The binder, an antibody Fv, covered a stretch of β-strands and neighboring loops on a TonB C-terminal domain-containing protein from Solidesulfovibrio. This surface was largely valine, isoleucine, leucine and proline, with acidic residues near the N-terminus and several basic ones on the strands. Every structure and binding outcome described here was predicted by modeling, and none was measured.

Target: MGVYDAEVVDIPPKIVSRELPQYPPNARRLHLEGTVLVSMVIDIQGKPRHCTIRKAVPEGVFEESALAAANSYRFVPGKVGGQDVATLVVVPFHFTMTN

Starting design: VH: QVQLQESGPGLVKPSETLSLTCTVSGYSITYFGEWNWIRQPFGKGLEWMGYIDYDGNTNFNPSLKNRVTISRDTSKNQFSLKLSSVTAADTAVYYCARSTFYIGMDYWGQGTTVTVSS VL: DIQMTQSPSSLSASVGDRVTITCRASQDVFLLLNWYQQKPGKAPKLLIYYAEILLSGVPSRFSGSGSGTDYTFTISSLQPEDIATYFCQQSYNGTSTFGGGTKLEIK

Folding the sequences together gives this model.
């Protein structure tokens, strides 16, 4: 088993740096808001891998922007027994007009 | 394994300050996460009171923010609650709990009962 | 302040029944909605986070769904050990609000 779920690691991954998602121009123009949940594996170098859409509300609007932002994230890796481990996490990306 | 344990006086007089401490073992309170206080009056629902996070930042329930202080002692791996000017309405079971950005409140203390009585 | 309206406040059902509990938020909580089980004399136990993700070890008969302001918790086939009070919790925007709870009993 090479990947641990976030709820079972001793120390979950910590976000170190990220870029905010780009608001899609069409969505901004239409005043659409939403949330995308992105599933990703944080490897032992703290880099997100296998970023996939777990859920998007609404569908078909924010996914590309959320995946691009997700790939920009960097972490301190999760730990089990003091050792860095690959950790599966779900990260929300919110798209609101107040940003 | 992360464990949380509440401690403090079980009886507090009206108008005084309620003071509780949560001792955390198996996880540093300076690691990523939020360290919460939640209370539950007998037979009633849960009320979130506030947290102190891994960087020492706090956030409080707006309905309580004038009376609540949450602090920490990182050398003892503890965080603490103070609630000022208590009344009988503050009688409840008090819980401490960890939450993280990824997961809700996944580890809770056993709870400690505090009674406010003259 | 985000208010959570949970219904019903109490519920009586038979073993094997499908049980549904709802929470309505006063504003969009953007899927940041959790479900907890609390047995008498015990601390709450997290079952579901992000509206629909089961914690490891939680039986598959439990599920969550919803979006926006309306969220649903379901037990597909009620078991005797599911007697408890259930709470929803929103965690959007740095604050947290619990629903009023649903006391579930077996008749």
């Amino acid at each position: 088993m090479g990947v641990y779920d976030a709820e079972v690691v001793d120390i979950p991954p910590k976000i170190v740096s990220r870029e905010l998602p780009q608001y899609p121009p069409n969505a901004r123009r239409l005043h659409l808001e939403g949330t995308v949940l992105v599933s990703m594996v944080i490897d032992i170098q703290g880099k997100p891998r296998h970023c996939t859409i777990r859920k998007a509300v609404p569908e078909g609007v924010f996914e590309e922007s959320a995946l691009a932002a997700a790939n920009s994230y960097r972490f301190v890796p999760g730990k089990v027994g003091g050792q860095d481990v690959a950790t599966l996490v779900v990260v929300p990306f919110h798209f609101t007009m107040t940003n | 394994q992360v464990q949380l344990q509440e401690s403090g006086p079980g009886l507090v007089k009206p108008s005084e300050t309620l003071s509780l401490t949560c001792t955390v073992s198996g996880y540093s309170i300076t690691y990523f996460g939020e360290w919460n206080w939640i209370r539950q009056p007998f037979g009633k629902g849960l009320e979130w009171m506030g947290y102190i996070d891994y960087d020492g930042n706090t956030n409080f329930n707006p309905s309580l923010k004038n009376r609540v202080t949450i602090s920490r002692d990182t050398s003892k791996n503890q965080f603490s609650l103070k609630l000022s000017s208590v009344t009988a309405a503050d009688t409840a079971v008090y819980y401490c709990a960890r939450s993280t950005f990824y997961i809700g409140m996944d580890y809770w203390g056993q709870g400690t009962t505090v009674t406010v009585s003259s | 302040d985000i208010q959570m309206t949970q219904s019903p406040s109490s519920l009586s059902a038979s073993v094997g029944d499908r049980v549904t509990i709802t929470c309505r938020a006063s504003q969009d909580v953007f899927l940041l909605l959790n479900w907890y089980q609390q047995k008498p004399g015990k601390a709450p136990k997290l079952l579901i986070y992000y509206a629909e993700i089961l914690l490891s070890g939680v039986p598959s008969r439990f599920s969550g769904s919803g979006s926006g302001t309306d969220y649903t918790f379901t037990i597909s086939s009620l078991q005797p050990e599911d007697i408890a009070t259930y709470f929803c919790q929103q965690s959007y925007n740095g604050t947290s609000t619990f629903g009023g709870g649903t006391k579930l009993e077996i008749k």

Residues are numbered sequentially along each chain, not by an antibody scheme. The starting design served as the initial running best.

The first mutant, light-chain E52R+L54F, gave a large predicted loss. E52, in CDR-L2, had formed a salt bridge with target K55, while L54 only grazed target E7. The mutant could not be placed reliably, so its contacts were unknown. Arginine facing a lysine suggested charge repulsion, although the bulkier phenylalanine may have contributed.

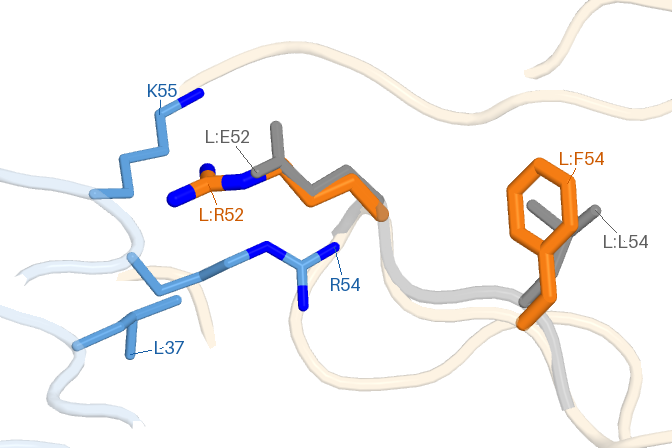
Light-chain E52R+L54F overlaid on the earlier pose near target L37, R54 and K55, with old side chains gray, new ones orange and target residues blue. The close-ups each come from a single predicted structure, whose polar contacts are dashed; the discussion ignores those that don't recur across predictions.

Light-chain L31I+Y92L left predicted binding about the same. In CDR-L1, L31 had rested against target L37 and K55; isoleucine kept L37 but traded K55 for T35. In CDR-L3, leucine gave up the faint contact Y92 had made with target H94 and T96. Similar nonpolar packing apparently served as well, and neither substitution was kept.

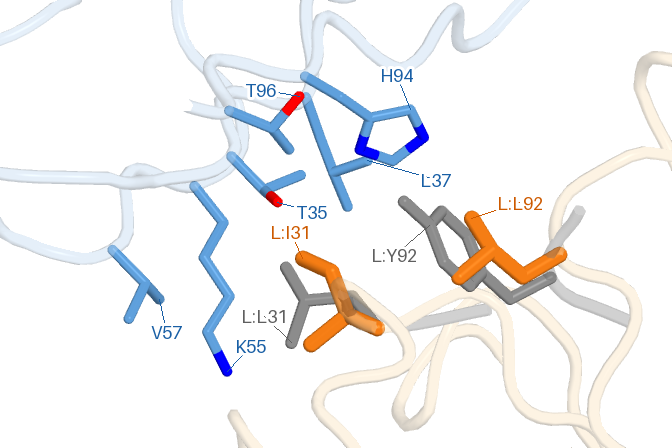
Light-chain L31I+Y92L with target T35, L37, K55, V57, H94 and T96.

With light-chain E52D+S91T, predicted binding was stronger. Glutamate had paired with target K55 alone, whereas the shorter aspartate formed salt bridges with both R54 and K55. Position 91 made no lasting target contact as serine or threonine. The wider charge pairing was the likelier cause, though it was not tested alone and contacts shifted elsewhere too. This mutant became the running best.

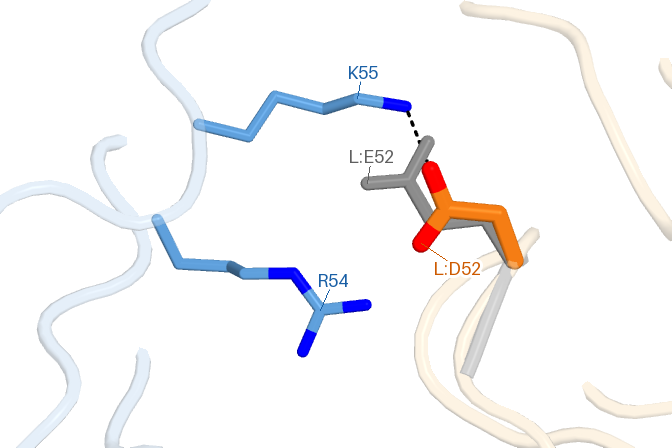
Light-chain E52D beside target R54 and K55.

Heavy-chain I103K + light-chain Y50I was expected to reduce affinity sharply. I103, in CDR-H3, had leaned on target A6 and E7, and Y50, in CDR-L2, had spread across target L37, V90 and P92. No dependable binding geometry emerged. Isoleucine may have been too small to replace the ring, and any attraction between the lysine and target E7 did not rescue the pair.

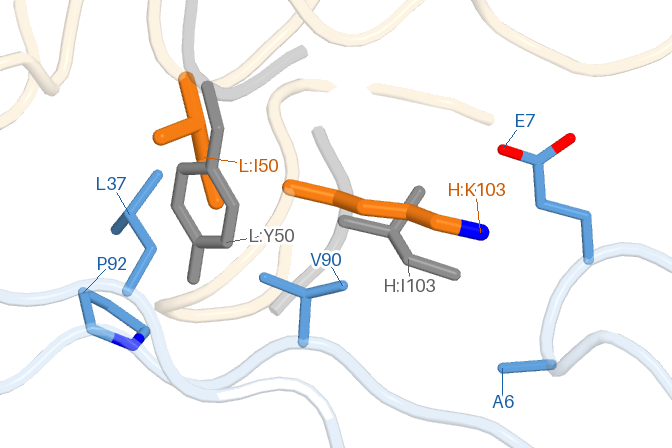
Heavy-chain I103K + light-chain Y50I with target A6, E7, L37, V90 and P92.

Heavy-chain Y102N + light-chain L31N was predicted to destabilize the complex severely. Y102, in CDR-H3, had contacted target A6, P12 and V89 and hydrogen-bonded to the P13 backbone; L31 now lay against target L37, K55 and V57. Small polar asparagines would cover these mostly nonpolar patches poorly, which may explain why the model found no settled arrangement.

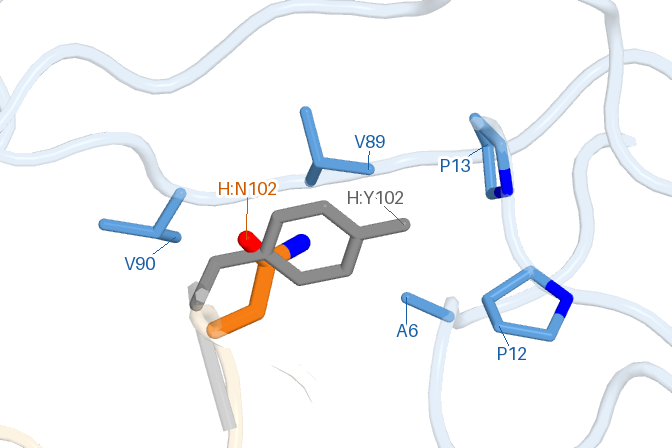
Heavy-chain Y102N on the earlier pose, with target A6, P12, P13, V89 and V90.

A large predicted loss followed from heavy-chain Y54R + light-chain D52G. Y54, in CDR-H2, had lain against target K14, so arginine would bring like charges together. Glycine, meanwhile, removed the carboxylate that paired with target R54 and K55. Either could account for the result, and the mutant's own contacts remained uncertain.

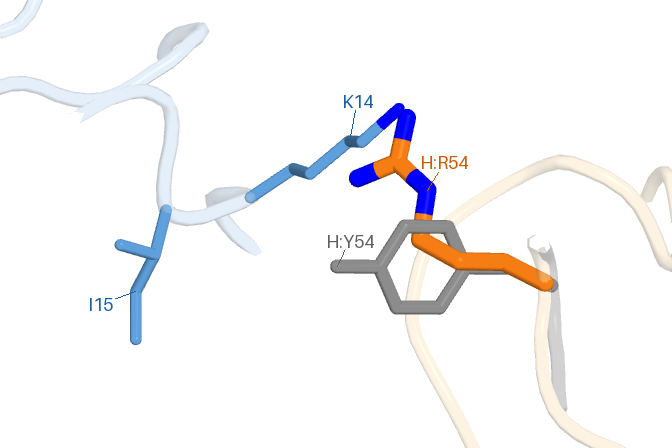
Heavy-chain Y54R on the earlier pose, near target K14 and I15.

Predicted binding was much weaker for heavy-chain Y102D + light-chain Y50E. The tyrosines had covered nonpolar ground, Y102 around target P12 and V89, and Y50 around target V90 and P92. No trustworthy complex was obtained. Carboxylates are costly to strip of water, and these patches probably offered little in return.

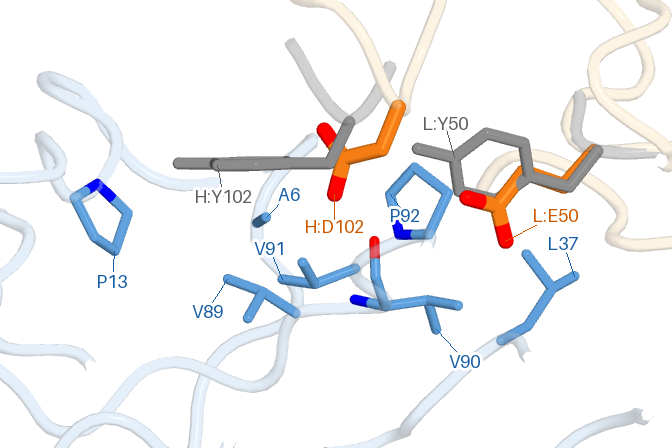
Heavy-chain Y102D + light-chain Y50E on the earlier pose, with target A6, P13, L37 and V89 through P92.

Heavy-chain F32W+Y102F was expected to reduce affinity greatly. F32, in CDR-H1, had touched target K14, and tryptophan may have been too bulky there. Phenylalanine at 102 kept the ring but lacked the hydroxyl that presumably bonded to the target P13 backbone. With the mutant's position unresolved, these explanations could not be separated.

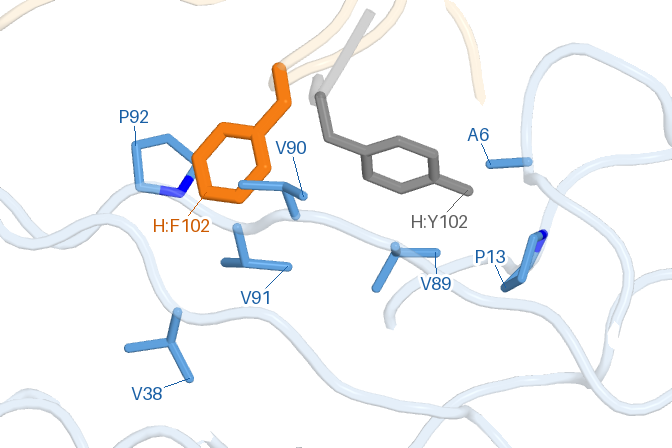
Heavy-chain Y102F on the earlier pose, with target A6, P13, V38 and V89 through P92.

For heavy-chain F32L + light-chain L55N, the predicted loss was large. Leucine removed the flat ring beside target K14, while asparagine replaced a CDR-L2 leucine that had nestled against target E7. Reduced packing at either site was plausible, but the model gave no clear placement to check.

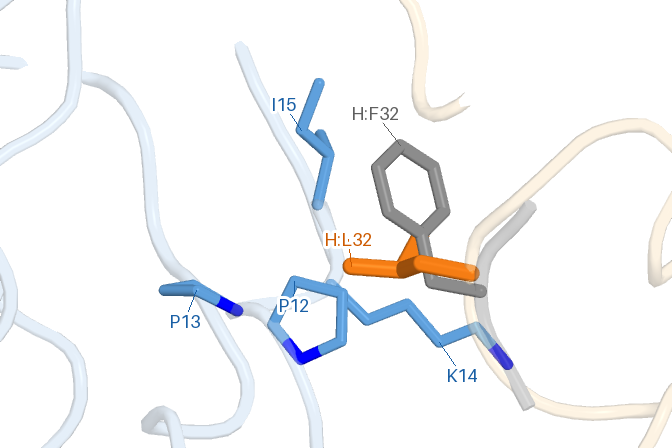
Heavy-chain F32L on the earlier pose, beside target P12 through I15.

Heavy-chain F32Y+Y102R made predicted binding far weaker. The first substitution merely added a hydroxyl to the ring beside target K14. The second put a flexible cation where a ring had fitted against target P12 and V89. Arginine seemed the more disruptive change, though the new contacts could not be established.

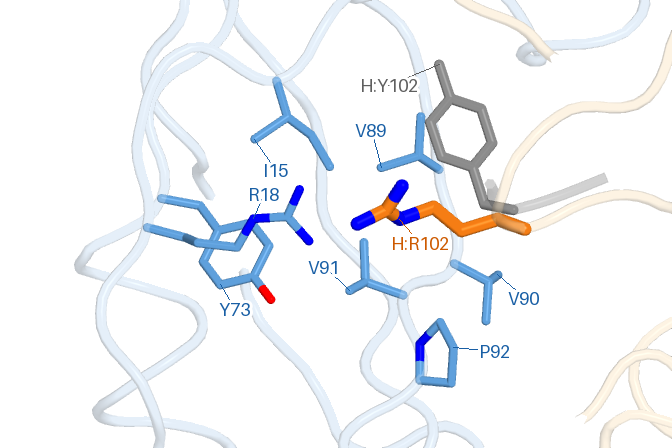
Heavy-chain Y102R with target I15, R18, Y73 and V89 through P92.

Light-chain D52Y+I53Q was predicted to destabilize the complex markedly. Tyrosine could not reproduce the salt bridges with target R54 and K55, and glutamine put a polar group where I53 had lain against target R54 and V90. The binding geometry became uncertain, perhaps because CDR-L2 lost charge pairing and nonpolar contact together.

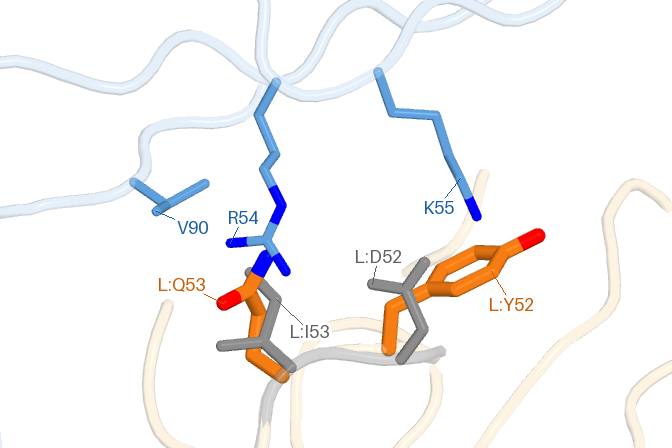
Light-chain D52Y+I53Q on the earlier pose, near target R54, K55 and V90.

Light-chain Y50K+S56R brought a steep predicted loss. Lysine placed a charge where Y50 had covered target L37, V90 and P92. The small S56 had hydrogen-bonded to target D5 and E7, and arginine, despite its complementary charge, may not have fitted there. The model offered no credible arrangement to decide between these possibilities.

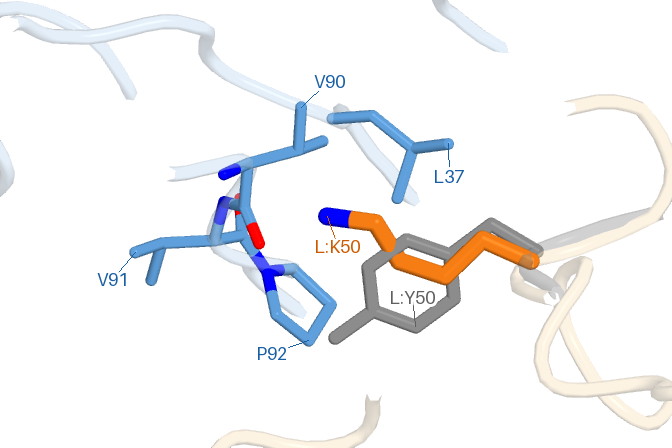
Light-chain Y50K on the earlier pose, with target L37, V90, V91 and P92.

Heavy-chain F32Y + light-chain L54N was expected to enhance affinity. Where phenylalanine had met only target K14, tyrosine also reached P12 and P13. Asparagine at 54 lost a marginal contact with target E7. The broader ring contact may have driven the gain, though other contacts also moved. Tyrosine was evidently acceptable at 32, pointing to Y102R as the trouble in the earlier pairing. Both substitutions entered the running best.

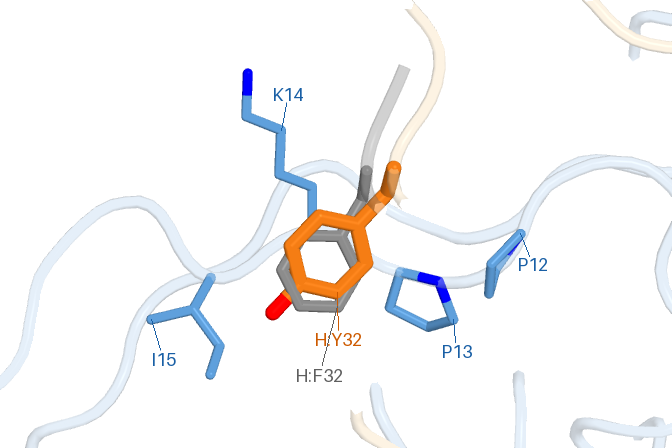
Heavy-chain F32Y beside target P12 through I15.

Predicted binding fell sharply with heavy-chain Y31I + light-chain D52Q. Y31, in CDR-H1, had lain against target I11, and isoleucine offered less surface. Glutamine could still hydrogen-bond but had no charge to pair with target R54 and K55. The mutant lacked a reliable placement, like every other that had removed the acid at 52, though each carried a second substitution.

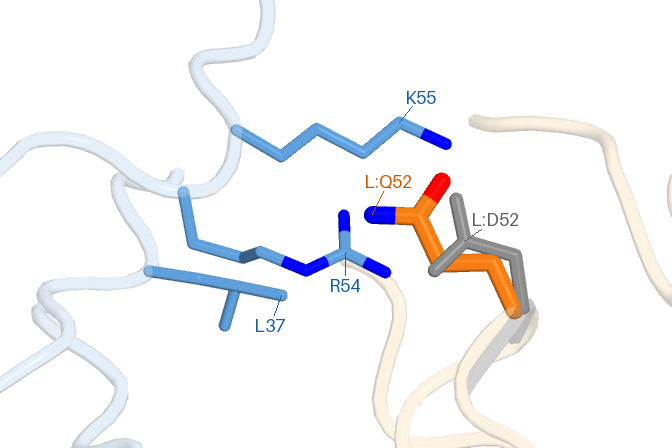
Light-chain D52Q on the earlier pose, near target L37, R54 and K55.

Heavy-chain F101I + light-chain L55K produced a predicted gain. F101, in CDR-H3, had contacted target I15, V91 and P92, whereas isoleucine only brushed I15. Lysine at 55 likewise made less contact with target E7 than leucine had, although light-chain Y49 now leaned against E7. These contacts did not explain the gain well; longer-range attraction between lysine and E7 was one possibility. Both substitutions were kept.

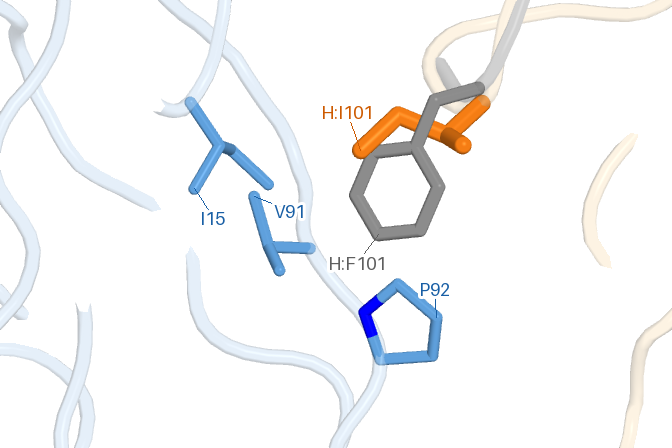
Heavy-chain F101I with target I15, V91 and P92.

That mutant was the best overall, carrying heavy-chain F32Y+F101I and light-chain E52D+L54N+L55K+S91T. Its modeled interface was well defined, and its predicted binding was much stronger than that of the starting design.

Final design: VH: QVQLQESGPGLVKPSETLSLTCTVSGYSITYYGEWNWIRQPFGKGLEWMGYIDYDGNTNFNPSLKNRVTISRDTSKNQFSLKLSSVTAADTAVYYCARSTIYIGMDYWGQGTTVTVSS VL: DIQMTQSPSSLSASVGDRVTITCRASQDVFLLLNWYQQKPGKAPKLLIYYADINKSGVPSRFSGSGSGTDYTFTISSLQPEDIATYFCQQTYNGTSTFGGGTKLEIK

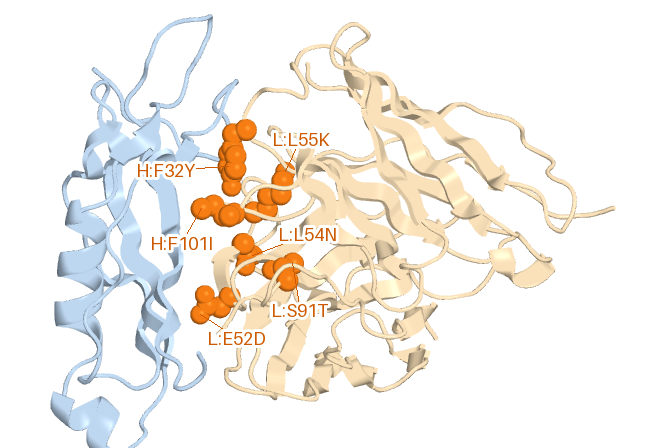
The whole final complex, with the target pale blue, the binder pale orange and side chains that differ from the start shown as orange spheres.

Taken together, the predictions favored aromatic cover for the target's nonpolar patches and an acid for its basic pair, with the caveat that substitutions always came two at a time. On the heavy chain, they favored tyrosine at 102, lying against target P12 and V89 and bonding to the P13 backbone, and tyrosine at 32 beside target P12 and K14. Heavy-chain Y27, Y31 and Y54 completed the cover of target I11, P12 and K14, while position 101 did not need a ring.

On the light chain, the predictions favored tyrosine at 50 over target L37, V90 and P92, aspartate at 52 facing target R54 and K55, and aliphatic side chains at 31 and 53. Light-chain F30 and L32 covered the area around target H94, and Y49 and S56 hydrogen-bonded to target E7. The changes to avoid, judging by the predicted losses, were replacing heavy-chain Y102 or light-chain Y50, especially with a charged residue, removing or reversing the charge at light-chain 52, and facing target K14 with arginine.